Variants of a minibinder against rubrerythrin

The target is rubrerythrin from Eubacteriales: MLLKGTKTEKNLWAAFAGESQTRNKYTYFSEVALKEGHKETAGVFEEIANQEKDHAKTIFEFLKGIKDTTSNLKLSAVSENYEGATMYKEFERVAREEGFEEIALFFGEVAAIELEHEKTLSALLTKILEEKK

The starting design is a 68-residue minibinder: SPEPTYRIILALIETGDEDDVEVAYVATMMMEFKLENLIDLSGPFAKEMARHIKELLEAIDKMEKKLQ

In silico complex, binder last:
Amino acid sequence: MLLKGTKTEKNLWAAFAGESQTRNKYTYFSEVALKEGHKETAGVFEEIANQEKDHAKTIFEFLKGIKDTTSNLKLSAVSENYEGATMYKEFERVAREEGFEEIALFFGEVAAIELEHEKTLSALLTKILEEKK
Amino acid sequence: SPEPTYRIILALIETGDEDDVEVAYVATMMMEFKLENLIDLSGPFAKEMARHIKELLEAIDKMEKKLQ
């Protein structure tokens, strides 16, 4: 594997996160621009957001993050388990400890949703694997 | 708890299937990136996650050499 352990591999992960964040951010800015009557600006935000999505896809392909559906379901279920059982629960604990109760509640709610996503994705994986029998 | 995710990734590695080992690697790298950028590195949570990531990467390396 030519990428493993390289600075380029680390840069690809950072770029994936950055492109993904910007894509979402510009979608929200487009909504605001449209609400304010700035139709041309809203259209530009939406167009650029789509370009950021395409950049993120290419980056994720370099990282070998996009595979066949069975592999993608396995990756997705693991990711949802981490987010729901570990990451968002820790974020909830820290936010509550620091006195951010509303944010803590939100983190706890998302954690539960992510675990429901894991169940849904795992069920789809099981169904596909049974169909191949 | 952080233990279930560790166990899921370890199970993928232990199948010995090249595609499952690659999925395990990508999953572990996603966790490593999130840990380095989103979490206080000095706390016990971060230390436990770092230990899990190290153990998973070592297991992946051993399995990949075995599959060569």
């Amino acid at each position: 594997m030519l990428l493993k352990g390289t600075k380029t591999e680390k840069n690809l992960w950072a770029a994936f996160a950055g492109e993904s964040q910007t894509r979402n951010k510009y979608t929200y800015f487009s909504e605001v621009a449209l609400k304010e009557g700035h139709k041309e600006t809203a259209g530009v935000f939406e167009e650029i957001a789509n370009q950021e999505k395409d950049h993120a896809k290419t980056i994720f392909e370099f990282l070998k993050g996009i595979k066949d559906t069975t592999s993608n379901l396995k990756l997705s279920a693991v990711s949802e388990n981490y987010e729901g059982a570990t990451m968002y629960k820790e974020f909830e604990r820290v936010a509550r400890e620091e006195g951010f109760e509303e944010i803590a509640l939100f983190f706890g709610e998302v954690a539960a949703i992510e675990l429901e996503h894991e169940k849904t994705l795992s069920a789809l994986l099981t169904k596909i694997l049974e169909e191949k029998k | 708890s952080p233990e279930p995710t560790y166990r899921i990734i370890l199970a993928l590695i232990e199948t010995g299937d090249e595609d499952d080992v690659e999925v395990a690697y990508v999953a572990t790298m996603m966790m490593e990136f999130k840990l380095e950028n989103l979490i206080d590195l000095s706390g016990p949570f971060a230390k436990e996650m770092a230990r899990h990531i190290k153990e998973l990467l070592e297991a992946i390396d051993k399995m990949e050499k075995k599959l060569q």

Every structure here is computed, and every effect comes from comparing predicted complexes rather than from measurement.

The first mutant, p.Met29Phe, is predicted to bind worse than the starting design. Met29, in the binder's second helix, rests against target Trp13, and with phenylalanine there the binder cannot be placed reliably on the target. A rigid ring may fit beside the indole less easily than a flexible chain. The start remains the working design.

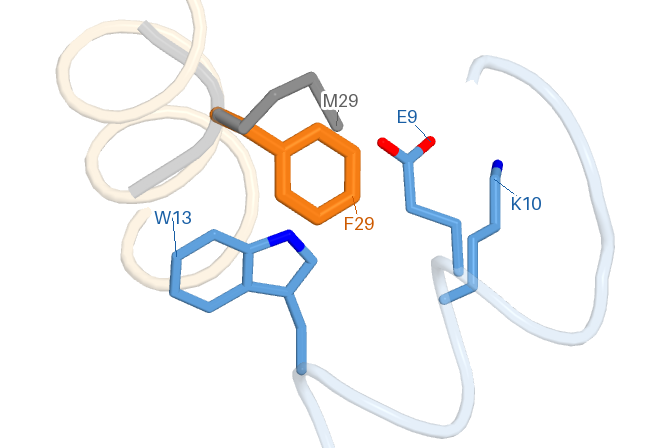
The site of p.Met29Phe, with the old side chain in gray, the new one in orange and target Glu9, Lys10 and Trp13 in blue. Here and below, any dashes link polar atoms that lie close in one sampled model; some don't hold up in repeat predictions, and the text doesn't count them.

In the first helix, p.Ile9Trp leaves predicted binding about the same and is not kept. Tryptophan retains isoleucine's contact with target Val78 and also reaches Tyr82. Nearby, binder Ser1 loses its hydrogen bonds to target Ala85 and Thr86, so gains and losses may cancel.

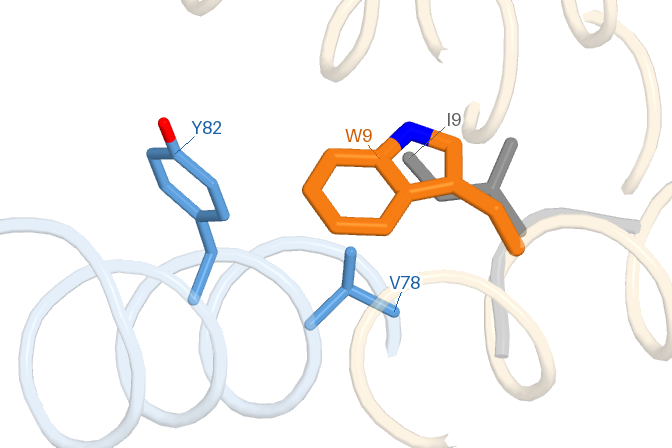
The p.Ile9Trp mutation beside target Val78 and Tyr82.

One position earlier, p.Ile8Met gives a predicted gain and becomes the working design. Isoleucine lies against target Val78 and Asn81, and methionine extends that contact to Ala77, probably because its unbranched chain reaches farther along the target helix. Binder Leu12 and Val23 also pick up contacts with target Lys74 and Lys67, respectively.

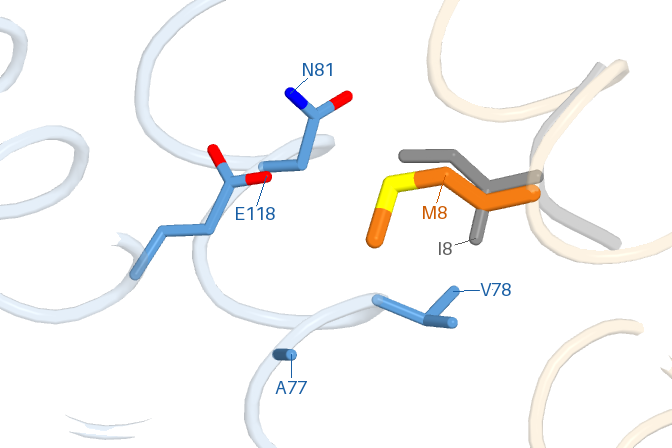
Target Ala77, Val78, Asn81 and Glu118 around p.Ile8Met.

With p.Phe33Tyr, in the second helix, there is no appreciable predicted change. Either ring covers target Trp13, Ala14 and Ala17, and the added hydroxyl finds no hydrogen-bond partner on this largely nonpolar patch. The working design keeps phenylalanine.

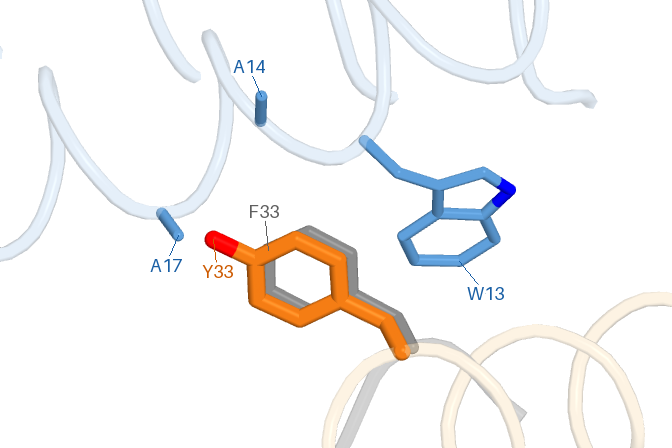
A close-up of p.Phe33Tyr with target Trp13, Ala14 and Ala17.

The double mutant p.Met30Gln + p.Phe45Leu is predicted to bind better, and both mutations are carried forward. In the second helix, Gln30 stays against target Trp13 and trades methionine's contact with Leu75 for a hydrogen bond to Ser79. In the third, Leu45 touches target Thr86 and Glu90 just as phenylalanine does. Pairing an amide with the serine hydroxyl is a plausible benefit, but neither mutation is tested alone.

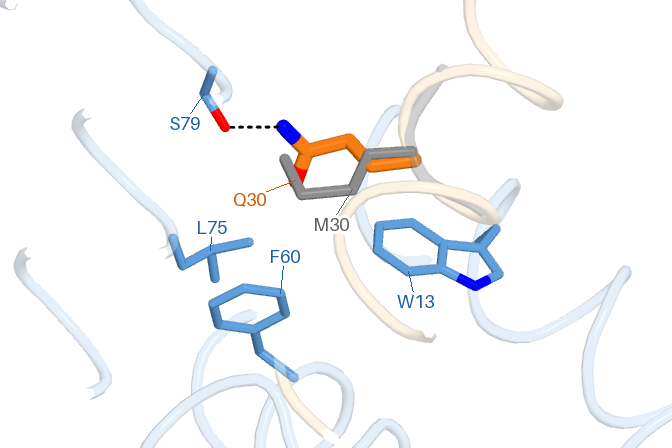
The p.Met30Gln site among target Trp13, Phe60, Leu75 and Ser79.

For p.Pro2Glu + p.Leu38Lys, the result is a large predicted loss, and the pair is dropped. Binder Pro2, at the start of the first helix, sits on target Thr86, while Leu38, at the end of the second, sits on target Phe91. Neither charged replacement holds a consistent contact, and binder Ser1 loses its hydrogen bonds to the target. Lost nonpolar packing is a likely cause, though the share of each mutation is unknown.

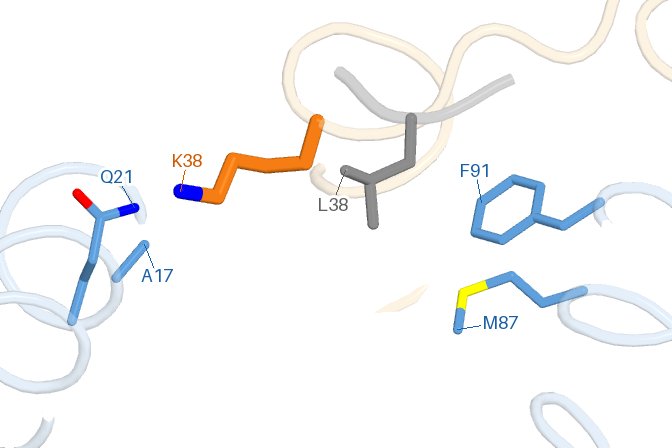
The p.Leu38Lys mutation with target Ala17, Gln21, Met87 and Phe91.

Combining p.Phe33Leu + p.Glu36Phe in the second helix brings a predicted loss. Leu33 still meets target Trp13 but falls short of Ala14 and Ala17. Phe36 gives up glutamate's salt bridge to target Lys10 and gains no lasting contact in return. Either change could be responsible, and neither is kept.

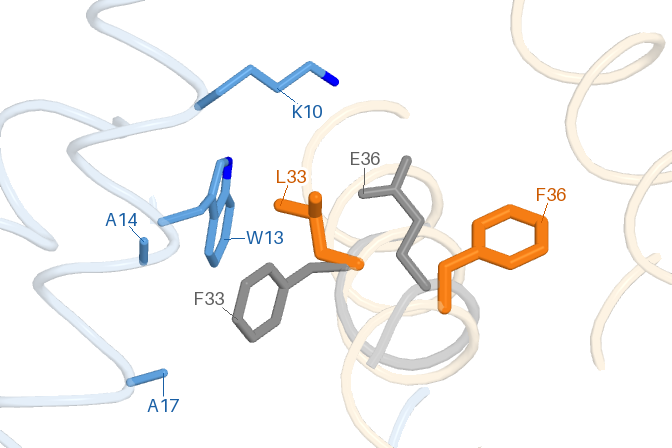
Target Lys10, Trp13, Ala14 and Ala17 near p.Phe33Leu + p.Glu36Phe.

In the same helix, p.Tyr25Phe is predicted to bind worse and is set aside. Tyrosine lies against target Lys4 and Glu9 and donates a hydrogen bond to the latter, whereas phenylalanine keeps only the Lys4 contact. Since the side chains differ by just a hydroxyl, that bond probably matters. A new salt bridge from binder Asp61 to target Lys4 does not compensate, and binder Met31 also loses touch with target Tyr82.

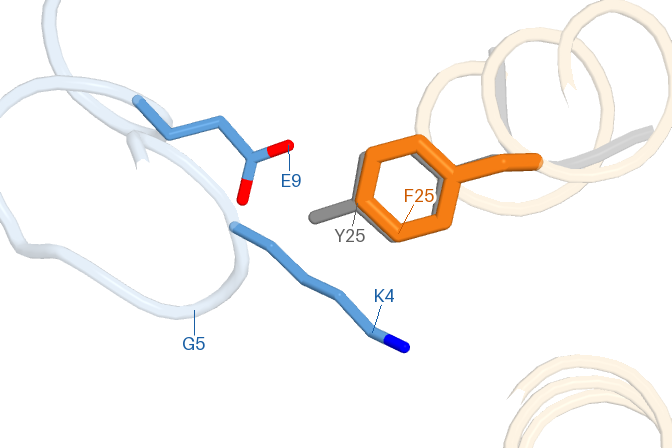
A view of p.Tyr25Phe with target Lys4, Gly5 and Glu9.

The mutation p.Met31Ile, also in the second helix, yields a predicted gain and joins the working design. Both side chains touch target Tyr82, so the direct contact does not explain the result. The stiffer, branched isoleucine may seat its neighbors better: binder Ala27 now meets target Val78 and binder Ile39 meets target Phe91, although binder Pro2 leaves target Thr86.

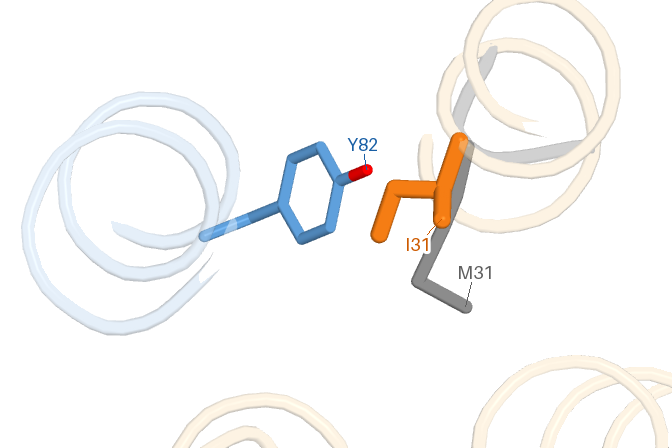
The p.Met31Ile mutation next to target Tyr82.

The pair p.Asp19Ala + p.Phe33His shows a predicted loss and is not adopted. Alanine, early in the second helix, removes aspartate's packing and salt bridge with target Lys67. The smaller, more polar His33 ring covers target Trp13 and Ala14 but misses Ala17. Both sites lose contacts, so the cost cannot be assigned to one.

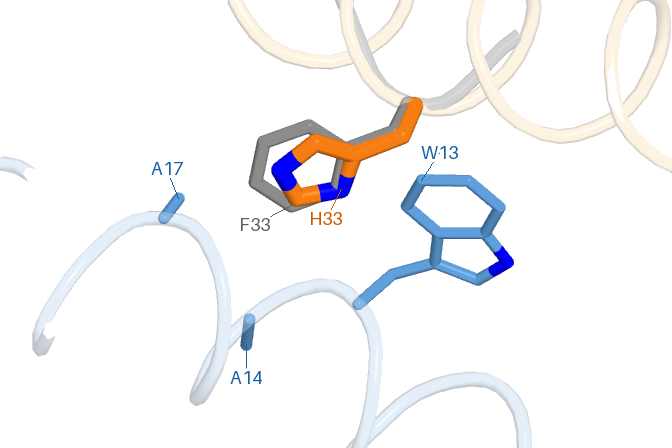
Target Trp13, Ala14 and Ala17 beside p.Phe33His.

With p.Val23Met + p.Glu64Asp, the binder is predicted to bind worse, and the working design stands. Val23, in the second helix, nestles among target Lys67, Ser71, Lys74 and Leu75, and methionine loses the Lys74 contact. In the third helix, Asp64 preserves glutamate's salt bridge to target Lys4. This suggests that a compact residue suits position 23, though the shorter acid may also contribute to the loss.

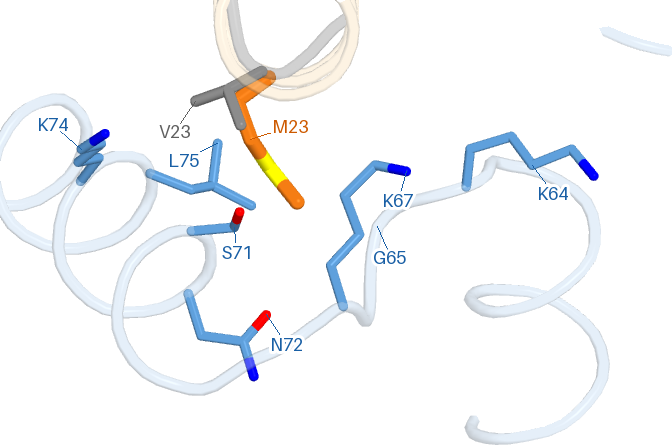
The p.Val23Met site with target residues including Lys67, Ser71, Lys74 and Leu75.

Near the start of the first helix, p.Pro4Ser produces a large predicted loss and is discarded. Proline only grazes target Asn81, while serine forms a hydrogen bond to it. Binder Ser1 loses its bonds to target Ala85 and Thr86, but that also happens with p.Ile9Trp at no net cost, so the contacts do not account for so large an effect.

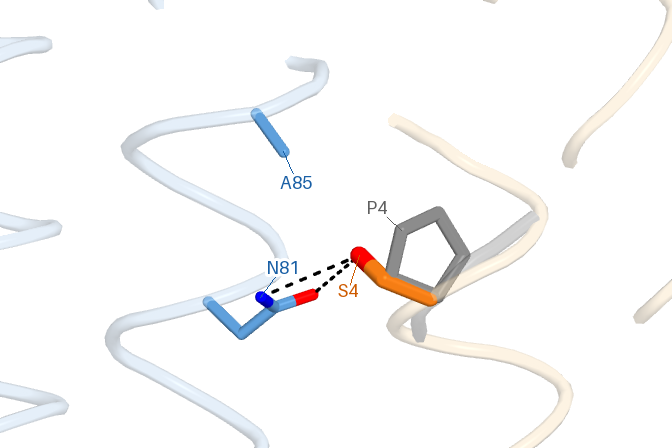
A close-up of p.Pro4Ser with target Asn81 and Ala85.

A turn farther along, p.Met8Asp is predicted to bind far worse, so methionine stays. Aspartate gives up the packing against target Ala77, Val78 and Asn81 and places a negative charge close to target Glu118. Charge repulsion and the loss of nonpolar cover probably act together. Binder Ala27 and Ile39 also lose their contacts with target Val78 and Phe91.

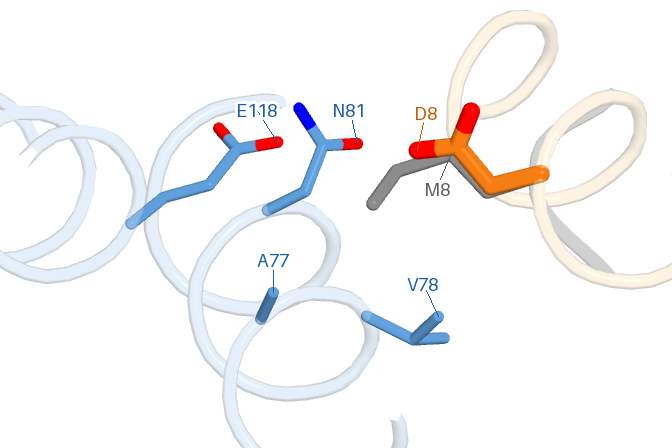
The p.Met8Asp mutation among target Ala77, Val78, Asn81 and Glu118.

The mutant p.Ile9Lys + p.Ile39Leu gives a large predicted loss and is dropped. In the working design, Ile9 rests on target Val78, and Ile39, in the loop after the second helix, touches target Met87 and Phe91. The mutant has no dependable modelled position, so its contacts cannot be read. A charge against the nonpolar valine is a reasonable suspect, but the leucine cannot be ruled out.

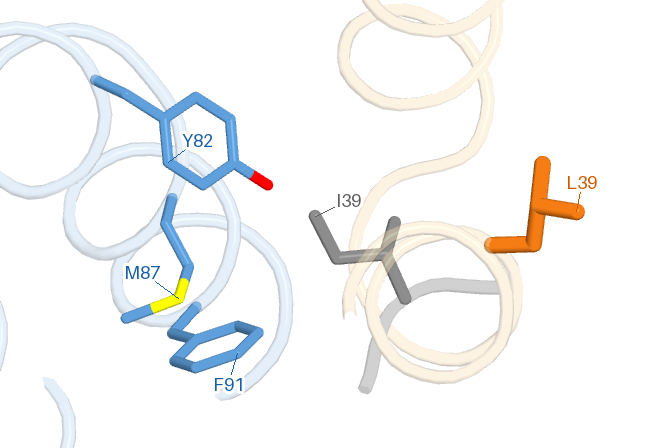
The p.Ile39Leu mutation laid onto the earlier design's pose, with target Tyr82, Met87 and Phe91.

In that same loop, p.Ile39Phe is predicted to bind better and is carried forward. The ring keeps the contact with target Met87, leaves Phe91 and reaches Tyr82 and Glu90, while binder Leu38 takes up the contact with target Phe91. A broad aromatic face seems to let the two binder neighbors cover more of this mostly hydrophobic surface.

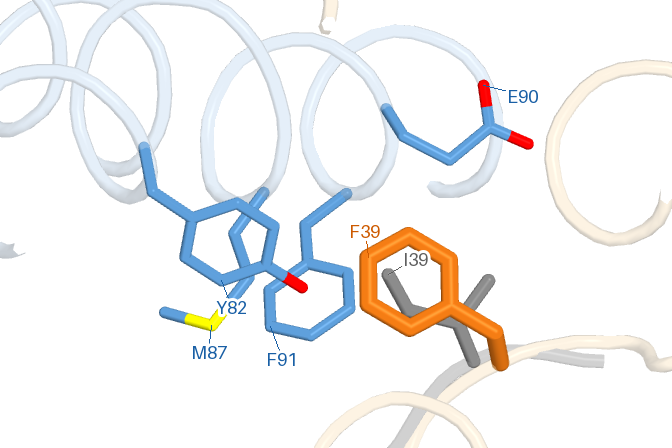
Target Tyr82, Met87, Glu90 and Phe91 around p.Ile39Phe.

For p.Lys34Asp + p.Gly43Thr, the outcome is a predicted gain, and both enter the working design. Lys34, in the second helix, lies against target Tyr82 and forms a salt bridge with Glu83. Aspartate gives up the bridge but keeps the packing and adds a hydrogen bond to Tyr82. In the loop, Thr43 brushes target Glu90, where glycine has no stable contact. Among other shifts, binder Glu36 gains a salt bridge to target Lys10. The new polar contacts may explain the gain, but the two mutations cannot be separated.

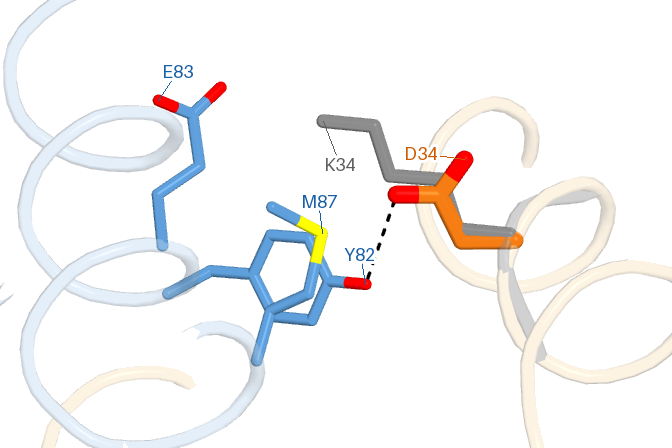
A view of p.Lys34Asp with target Tyr82, Glu83 and Met87.

Together, p.Pro4Ala + p.Glu36Asp leave predicted binding essentially level and are not kept. Alanine, like proline, makes only glancing contact with target Asn81, and the shorter Asp36 loses the salt bridge to target Lys10. Unless the effects offset each other, neither that bridge nor the proline ring is essential. The loss with serine at position 4 may therefore reflect its polar hydroxyl.

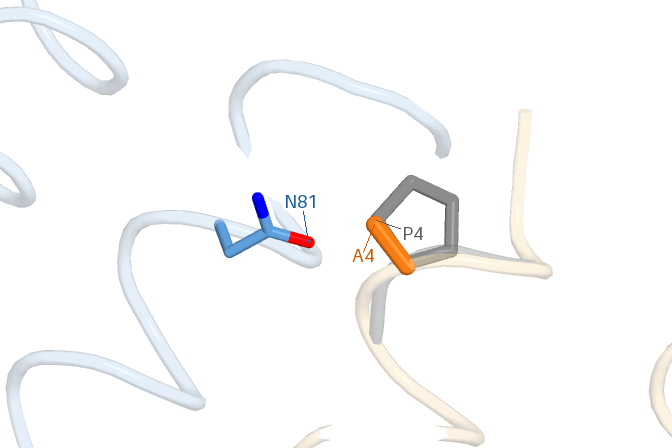
The p.Pro4Ala mutation beside target Asn81.

The mutant p.Asp20Tyr + p.Phe33Leu is predicted to bind worse and is not retained. Tyr20, early in the second helix, leans on target Ser71 and Lys74 but cannot replace aspartate's salt bridge to that lysine. Leu33 again touches only target Trp13. Every mutant that shrinks residue 33 shows a predicted loss, but each also removes a salt bridge, so the case for a large ring is suggestive only.

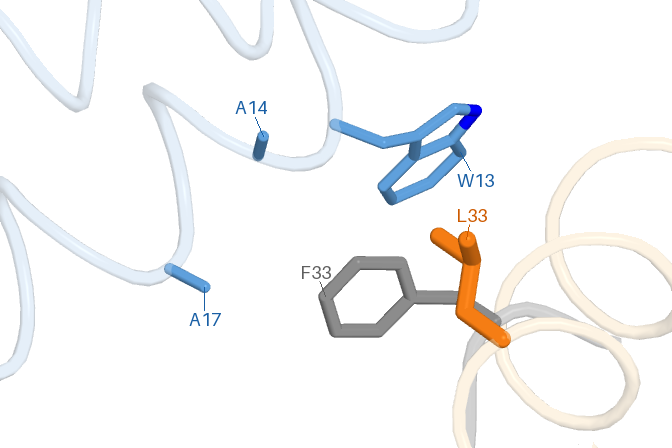
Target Trp13, Ala14 and Ala17 next to p.Phe33Leu.

The best design of the series carries p.Ile8Met + p.Met30Gln + p.Met31Ile + p.Lys34Asp + p.Ile39Phe + p.Gly43Thr + p.Phe45Leu. It is predicted to bind far better than the start, and its interface is modelled with confidence.

Its sequence is: SPEPTYRMILALIETGDEDDVEVAYVATMQIEFDLENLFDLSTPLAKEMARHIKELLEAIDKMEKKLQ

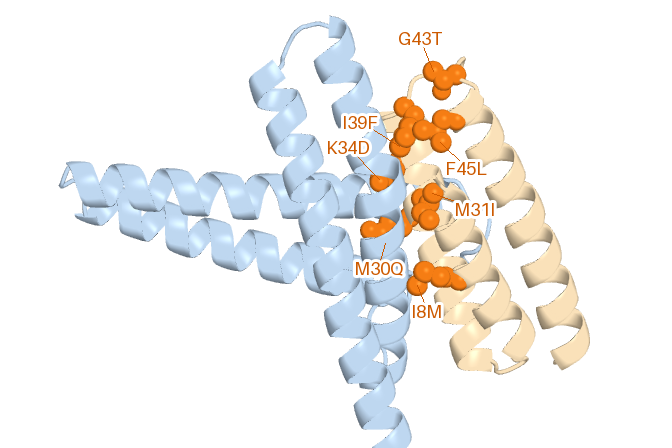
The whole final complex, with the target in pale blue, the binder in pale orange and the side chains that differ from the start as orange spheres.

Against this target, the predictions favor nonpolar cover of three patches. Around target Val78, binder Met8 is preferred to isoleucine, and position 9 accepts isoleucine or tryptophan. Around target Trp13, they favor a flexible Met29 and phenylalanine or tyrosine at position 33. Across target Tyr82, Met87 and Phe91, they favor binder Ile31, Leu38 and Phe39.

The favored polar contacts are hydrogen bonds from binder Tyr25, Gln30 and Asp34 to target Glu9, Ser79 and Tyr82, and salt bridges from binder Asp19 and Asp20 to target Lys67 and Lys74, although only Tyr25 is tested alone. The predictions argue against serine at binder position 4, aspartate at 8 and phenylalanine at 25 or 29. On the weaker evidence of double mutants, they also discourage charges at 2, 9 and 38, a longer side chain at 23 and a smaller one at 33.